A nanobody against a ribbon-helix-helix protein from Afipia

The target was a ribbon-helix-helix domain-containing protein from the bacterium Afipia, possibly represented here by a single domain. Its binding site was almost entirely helical, with a mixture of aromatic, acidic and basic side chains.

The target sequence was: MVSSTKSLIIQRSIAVAGRKTSVSMEQPFWDALKEIAHAHNQSLARIVTRIKEDREDSNLSSEVRLFVFDYFFHKKHAREDNRIQKILLAT

The starting nanobody was: EVQLVESGGGLVQAGESLRLSCAASGSNIRLRPAGWYRQPPGKQREGVAAIDSLGVPEYAESVKGRFAISKANAKNTVYLQMNSLRPEDTAVYYCKVTHRATPYWGQGTQVTVSS

The two are predicted to dock like this:
Amino acid sequence: MVSSTKSLIIQRSIAVAGRKTSVSMEQPFWDALKEIAHAHNQSLARIVTRIKEDREDSNLSSEVRLFVFDYFFHKKHAREDNRIQKILLAT
Amino acid sequence: EVQLVESGGGLVQAGESLRLSCAASGSNIRLRPAGWYRQPPGKQREGVAAIDSLGVPEYAESVKGRFAISKANAKNTVYLQMNSLRPEDTAVYYCKVTHRATPYWGQGTQVTVSS
């Protein structure tokens, strides 16, 4: 059984621009971020640093979650467009 | 908000090359997914090339090996290099940049490839 919301949120301390910063996200977001990091041969710290440098919002955890969402949203849309194209061409 | 302006379209002969540019303003595009789409005459708009948030490209099978998408962060610009053009590549080409699931589109640039 699912116990509490605290068991679903994982906090990590990450070096961002030379300072340790806490990021708190649900495990699926950490897993997704690890997948992104692996695909791009970059560390989690490097990606989070890039997100902070690019963002204006002070809530880093939220910005990281939104980055993960945009990353996979984009990939889904690109694959769906290609699928539609193949169907039309095969007729 | 992001504004996109495509350029570089035109009339070319089959086998020639063109480079499309998509200049962004209003915000930087460094960590934003981008793509090129095209609408051939009488057809629905289709994806051509995409580049993810971290710079990895993907291509439609019909353009693999001929087209290359890239992003120049210093110029806030997305490019599509189109080589070995064919008449079936004739279309209006649109640039797209996505931020927080919101797509931003350019106005389109016409590419016409005559045989």

Residues were numbered sequentially along each chain, without an antibody numbering scheme. All structures and changes in binding were computational predictions, and none was checked by measurement. Each mutant was built on, and compared with, the best design so far, called the reference.

Asn28Tyr + Ala101His underperformed in silico. In the binder's CDR1, Asn28 had hydrogen-bonded to target Asp54, while Ala101 in CDR3 lay against target Phe69 and Phe73, its backbone bonded to Asp70. The mutant had no reliable binding pose. Either larger ring may have been hard to accommodate.

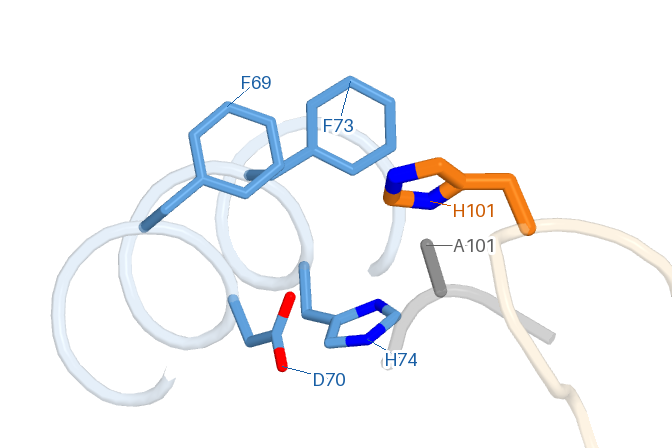
Ala101His is shown near target Phe69, Asp70, Phe73 and His74, with the old side chain gray, the new one orange and the target's residues blue. Each close-up shows one of several predicted models, with close polar atoms joined by dashes; the description keeps to bonds found in a majority of the models.

With Leu31Arg + Glu58His, predicted affinity decreased sharply. Leu31 in CDR1 had nestled among the target's Arg50, Ile51, Asp54 and Phe67, and Glu58 in CDR2 had formed a salt bridge with target Lys75. No convincing complex emerged. Putting a charge into a partly hydrophobic niche was a plausible cause, but so was removing the acid.

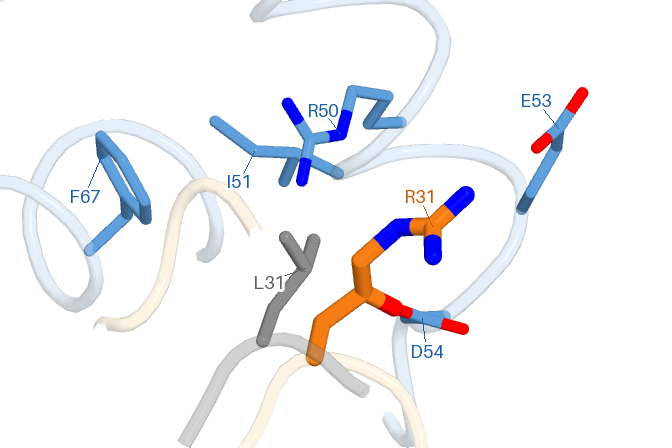
Leu31Arg is shown with target Arg50, Ile51, Asp54 and Phe67.

Ala50Ser + Asp52Lys + Val56Tyr, all in CDR2, was predicted to be severely damaging. Ala50 had only grazed the target's His74, and Val56 had rested on its His40. Asp52 had hydrogen-bonded to that same His40, touched Tyr71 and paired with Lys75. The mutant could not be placed with confidence. A lysine facing a lysine was the obvious suspect, though it was not tested alone.

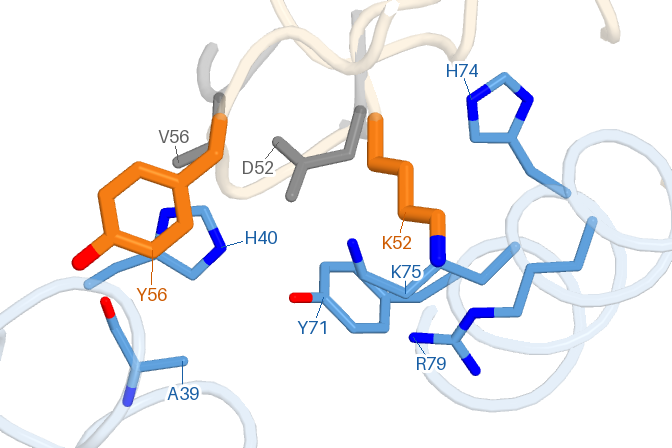
Asp52Lys and Val56Tyr are laid onto the earlier design's pose, near target His40, Tyr71 and Lys75.

Thr98Ile + His99Arg, in CDR3, outperformed the reference in silico by a wide margin. Thr98 had made no lasting contact, whereas isoleucine packed against target Asp70, Phe73 and His74. His99 had merely brushed target Asp70, while arginine formed a salt bridge with Glu56. Added nonpolar surface and a new charge pair could both have contributed. This mutant became the reference.

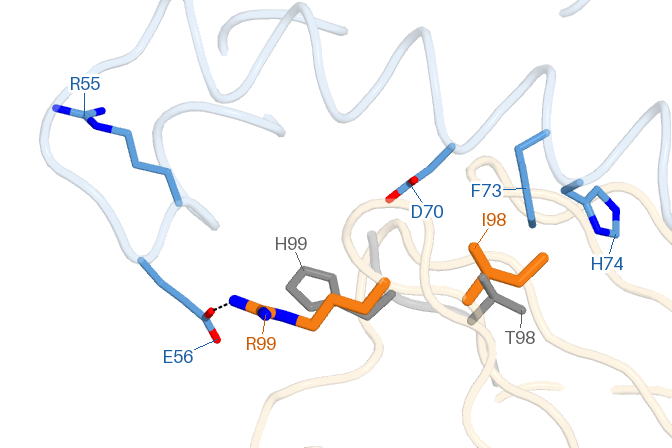
Thr98Ile and His99Arg are shown with target Glu56, Asp70, Phe73 and His74.

Ser53Val, in CDR2, was expected to hurt binding badly. Valine kept the serine's contact with target Phe67 and added Tyr71, and binder Leu54 reached target Ile36. However, binder Asp52 lost its salt bridge to target Lys75. The branched side chain may have nudged the loop out of place, at a cost that extra packing did not repay.

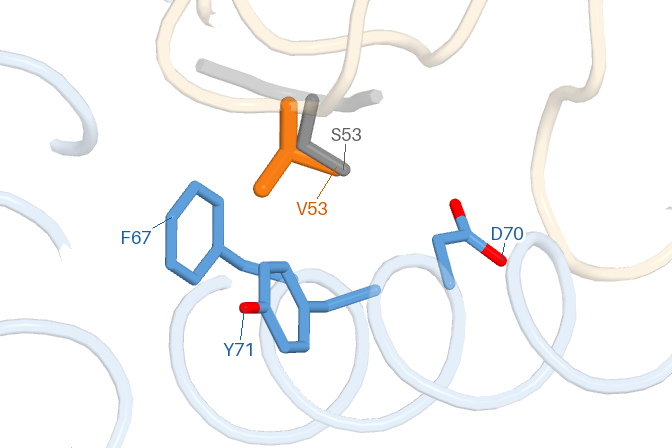
Ser53Val is shown with target Phe67, Asp70 and Tyr71.

For Arg30Tyr + Ile98Gln, predicted affinity decreased. Tyrosine in CDR1 hardly reached target Asp54, the arginine's salt-bridge partner, and glutamine retained only Phe73 of the isoleucine's neighbors. The nanobody shifted, gaining framework contacts with target Gln85 and Lys86. Meanwhile binder Asp52 let go of target Tyr71 and Lys75, and the backbone bond from binder Ala101 to target Asp70 disappeared. Either edit could have caused the slippage.

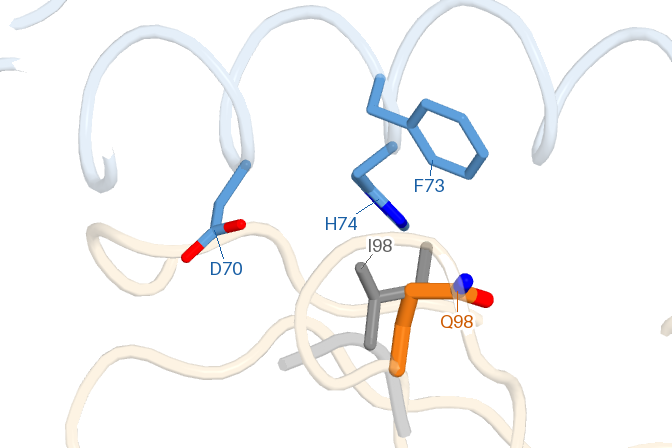
Ile98Gln is shown with target Asp70, Phe73 and His74.

Arg32Lys, in CDR1, underperformed markedly in silico. Arginine had only skimmed target Asp54 and Glu56, and lysine preserved its charge, yet no dependable pose was found. Those faint contacts did not explain so large an effect.

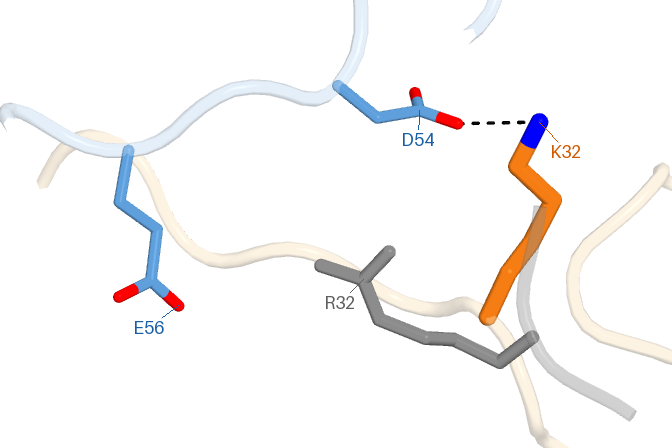
Arg32Lys is shown with target Asp54 and Glu56.

Lys96Arg, at the base of CDR3, was predicted to be tolerated, with no real gain. Lysine had been marginally in touch with target His77 and Asp81, and arginine was just as loosely associated with His74 and His77. The reference stayed as it was.

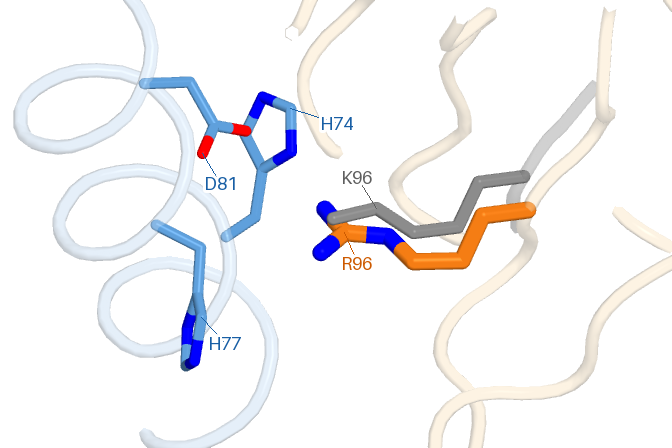
Lys96Arg is shown with target His74, His77 and Asp81.

Asn28Ser + Ala101Gly + Pro103Ile was predicted to be advantageous. Serine hydrogen-bonded to target Asp54, which Asn28 had only grazed in this reference. Glycine gave up packing on target Phe69 but kept the backbone bond to Asp70. In CDR3, isoleucine reached target Phe73, where proline had made no stable contact. Elsewhere, binder Arg32 gained salt bridges to target Glu63 and Asp70, and binder Ser27 lost its hydrogen bond to target Glu56. The credit could not be divided, and all three edits entered the new reference.

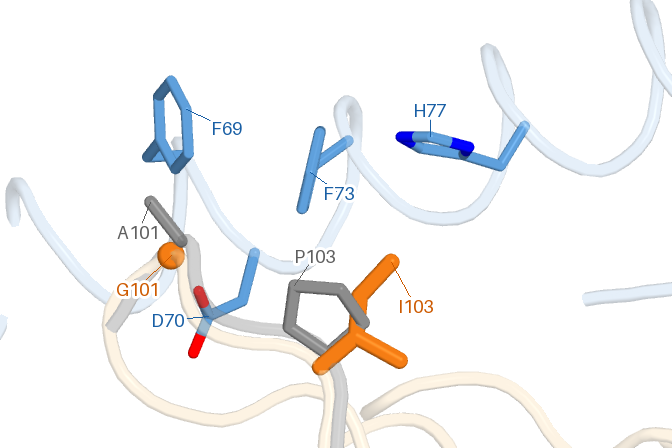
Ala101Gly and Pro103Ile are shown with target Phe69, Asp70, Phe73 and His77.

Arg99Gln left predicted affinity essentially unchanged and was not kept. The salt bridge to target Glu56 gave way to a glancing contact with Asp70. The bridge thus seemed dispensable here, suggesting that Ile98 had mattered more in the earlier pair.

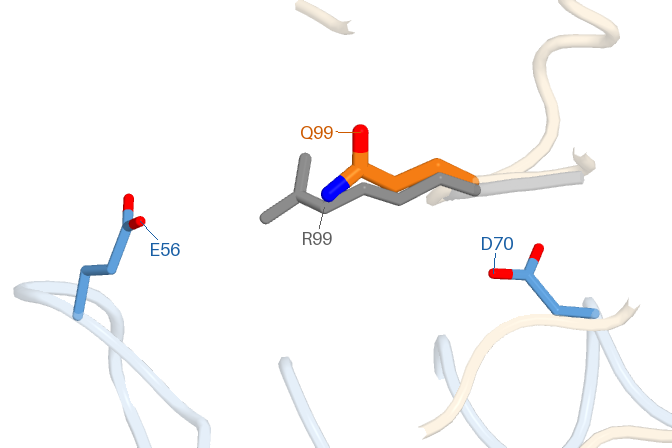
Arg99Gln is shown with target Glu56 and Asp70.

Ser27Thr, in CDR1, was expected neither to help nor to hurt. Threonine turned a faint contact with target Glu56 into a hydrogen bond, while binder Arg32 abandoned target Glu63 and Asp70 for Glu56. The polar contacts appeared to be reshuffled without net benefit, and serine stayed.

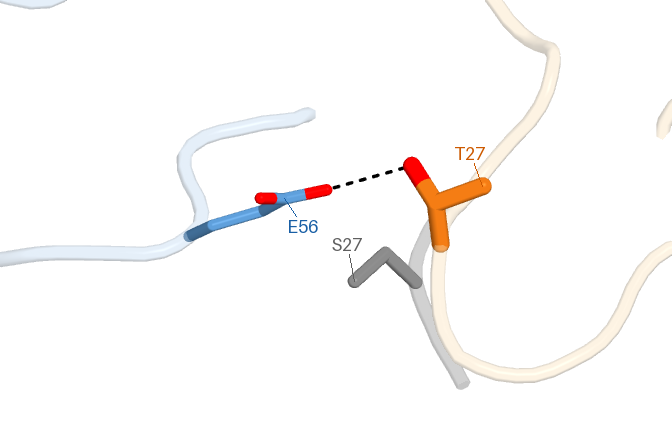
Ser27Thr is shown with target Glu56.

Lys96Arg, tried on the newer reference, performed about equally in silico. This time arginine formed a salt bridge with target Asp81, where lysine had only brushed His77. The charge pair may have been too exposed to water to count for much, and lysine remained.

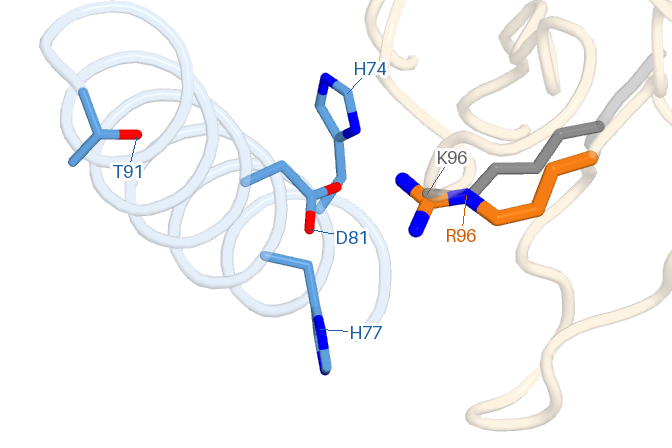
Lys96Arg is shown with target His74, His77, Asp81 and Thr91.

Arg30Lys + Pro33Lys, both in CDR1, brought a steep decrease in predicted affinity. Arg30 had leaned on target Asp54, and Pro33 on Asp70 and His74. The mutant had no trustworthy pose. Losing a rigid, compact proline may have unsettled the loop, although the arginine's replacement could also have been responsible.

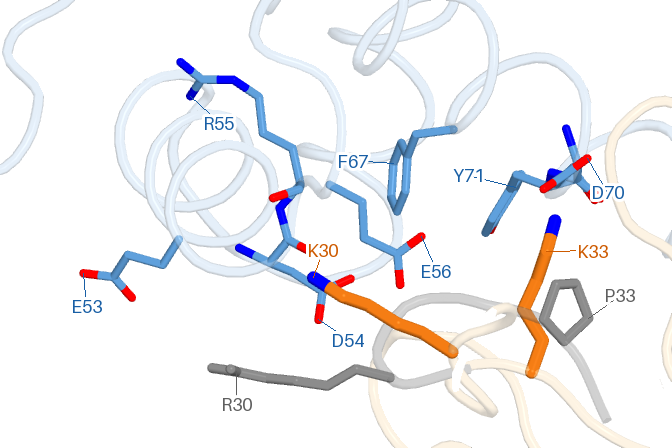
Pro33Lys and Arg30Lys are laid onto the earlier design's pose, near target Asp54, Phe67, Asp70 and Tyr71.

Arg100Phe, in CDR3, was predicted to be tolerated but no better, so it was not adopted. Phenylalanine lost the salt bridge to target Glu63 while preserving the packing on Leu66 and the backbone bond to Asp70. Those shared features probably mattered more than charge.

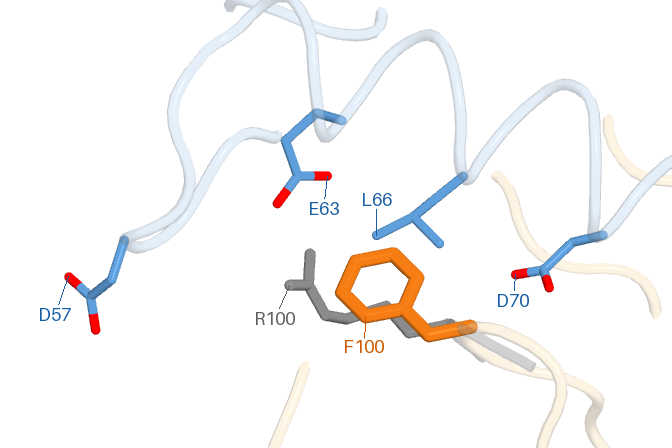
Arg100Phe is shown with target Glu63, Leu66 and Asp70.

Gly101Ala made little difference in silico. The restored methyl group touched target Phe69, the backbone bond to Asp70 persisted, and binder Ser27 regained its bond to target Glu56. Glycine was retained, but it was evidently not essential to the earlier three-edit gain.

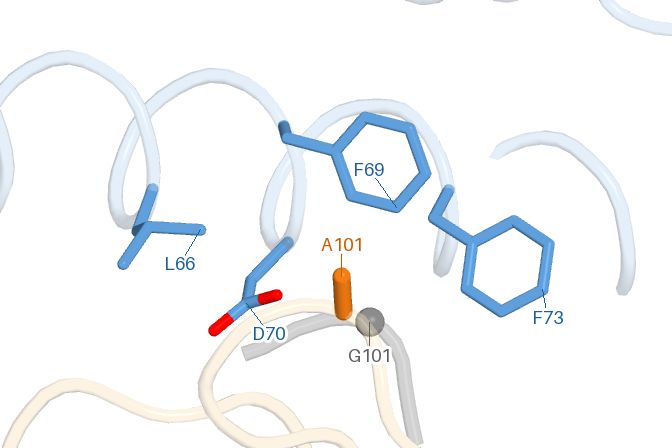
Gly101Ala is shown with target Leu66, Phe69, Asp70 and Phe73.

With Arg32Glu + Ile103Leu, predicted affinity held roughly steady. Glutamate exchanged the bridges to target Glu63 and Asp70 for one to Arg55, while sitting near the like charges of Asp54 and Asp70. Leucine largely withdrew from target Phe73. Binder Leu54 gained packing on target Ile47, and binder Arg99 came close to target Arg55. Gains and losses may have cancelled, and neither edit was kept.

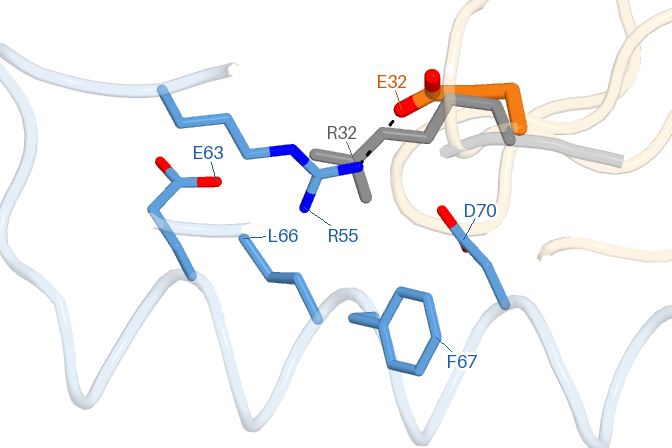
Arg32Glu is shown with target Arg55, Glu63 and Asp70.

Arg32Asn was expected to help. In place of salt bridges to target Glu63 and Asp70, asparagine hydrogen-bonded to both Arg55 and Asp70, although binder Arg99 again lay near the target's positive Arg55. A neutral amide can donate and accept hydrogen bonds, which plausibly suited these oppositely charged neighbors better than a charged side chain did. This mutant became the reference.

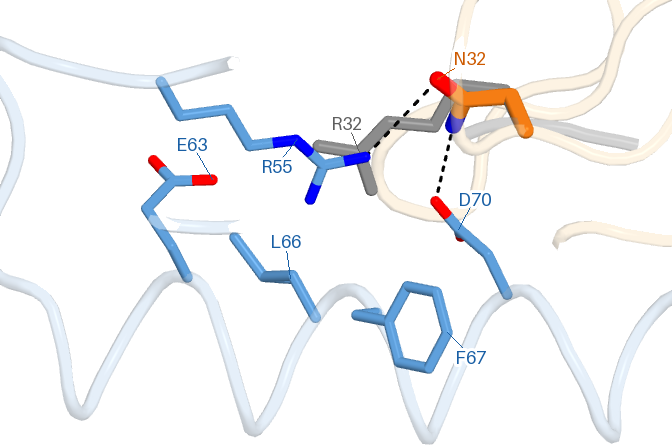
Arg32Asn is shown with target Arg55, Glu63 and Asp70.

The best design overall therefore carried Asn28Ser + Arg32Asn + Thr98Ile + His99Arg + Ala101Gly + Pro103Ile. It far outperformed the starting nanobody in silico, and its interface was predicted with confidence.

Its sequence was: EVQLVESGGGLVQAGESLRLSCAASGSSIRLNPAGWYRQPPGKQREGVAAIDSLGVPEYAESVKGRFAISKANAKNTVYLQMNSLRPEDTAVYYCKVIRRGTIYWGQGTQVTVSS

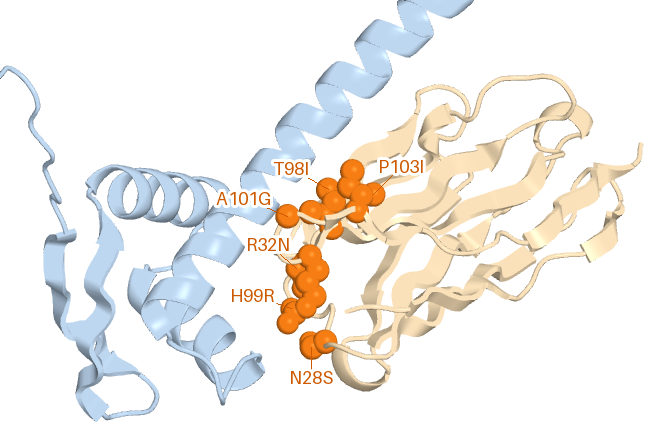
The whole final complex is shown with the target pale blue, the binder pale orange and the side chains that differ from the start as orange spheres.

Taken together, the predictions favored nonpolar packing along the target's helices: binder Leu31 and Leu54 around target Phe67, and Ile98 and Ile103 on target Phe73, with Pro33 against His74. They favored an acid at binder position 52 facing target Lys75, and a small serine beside it at 53. In CDR1, the preferred pattern was Ser28 and Arg30 meeting target Asp54, with a neutral amide at 32 linking target Arg55 and Asp70. The backbones of binder residues 100 and 101 also held target Asp70, with either arginine or phenylalanine at 100 and a small residue at 101.

Salt bridges from binder positions 96, 99 and 100 appeared optional. The predictions argued against valine at 53 and lysine at 32. Less decisively, because the edits came in groups, they argued against positive charges at 31, 33 and 52, bulky rings at 28, 56 and 101, and giving up Arg30 or Ile98.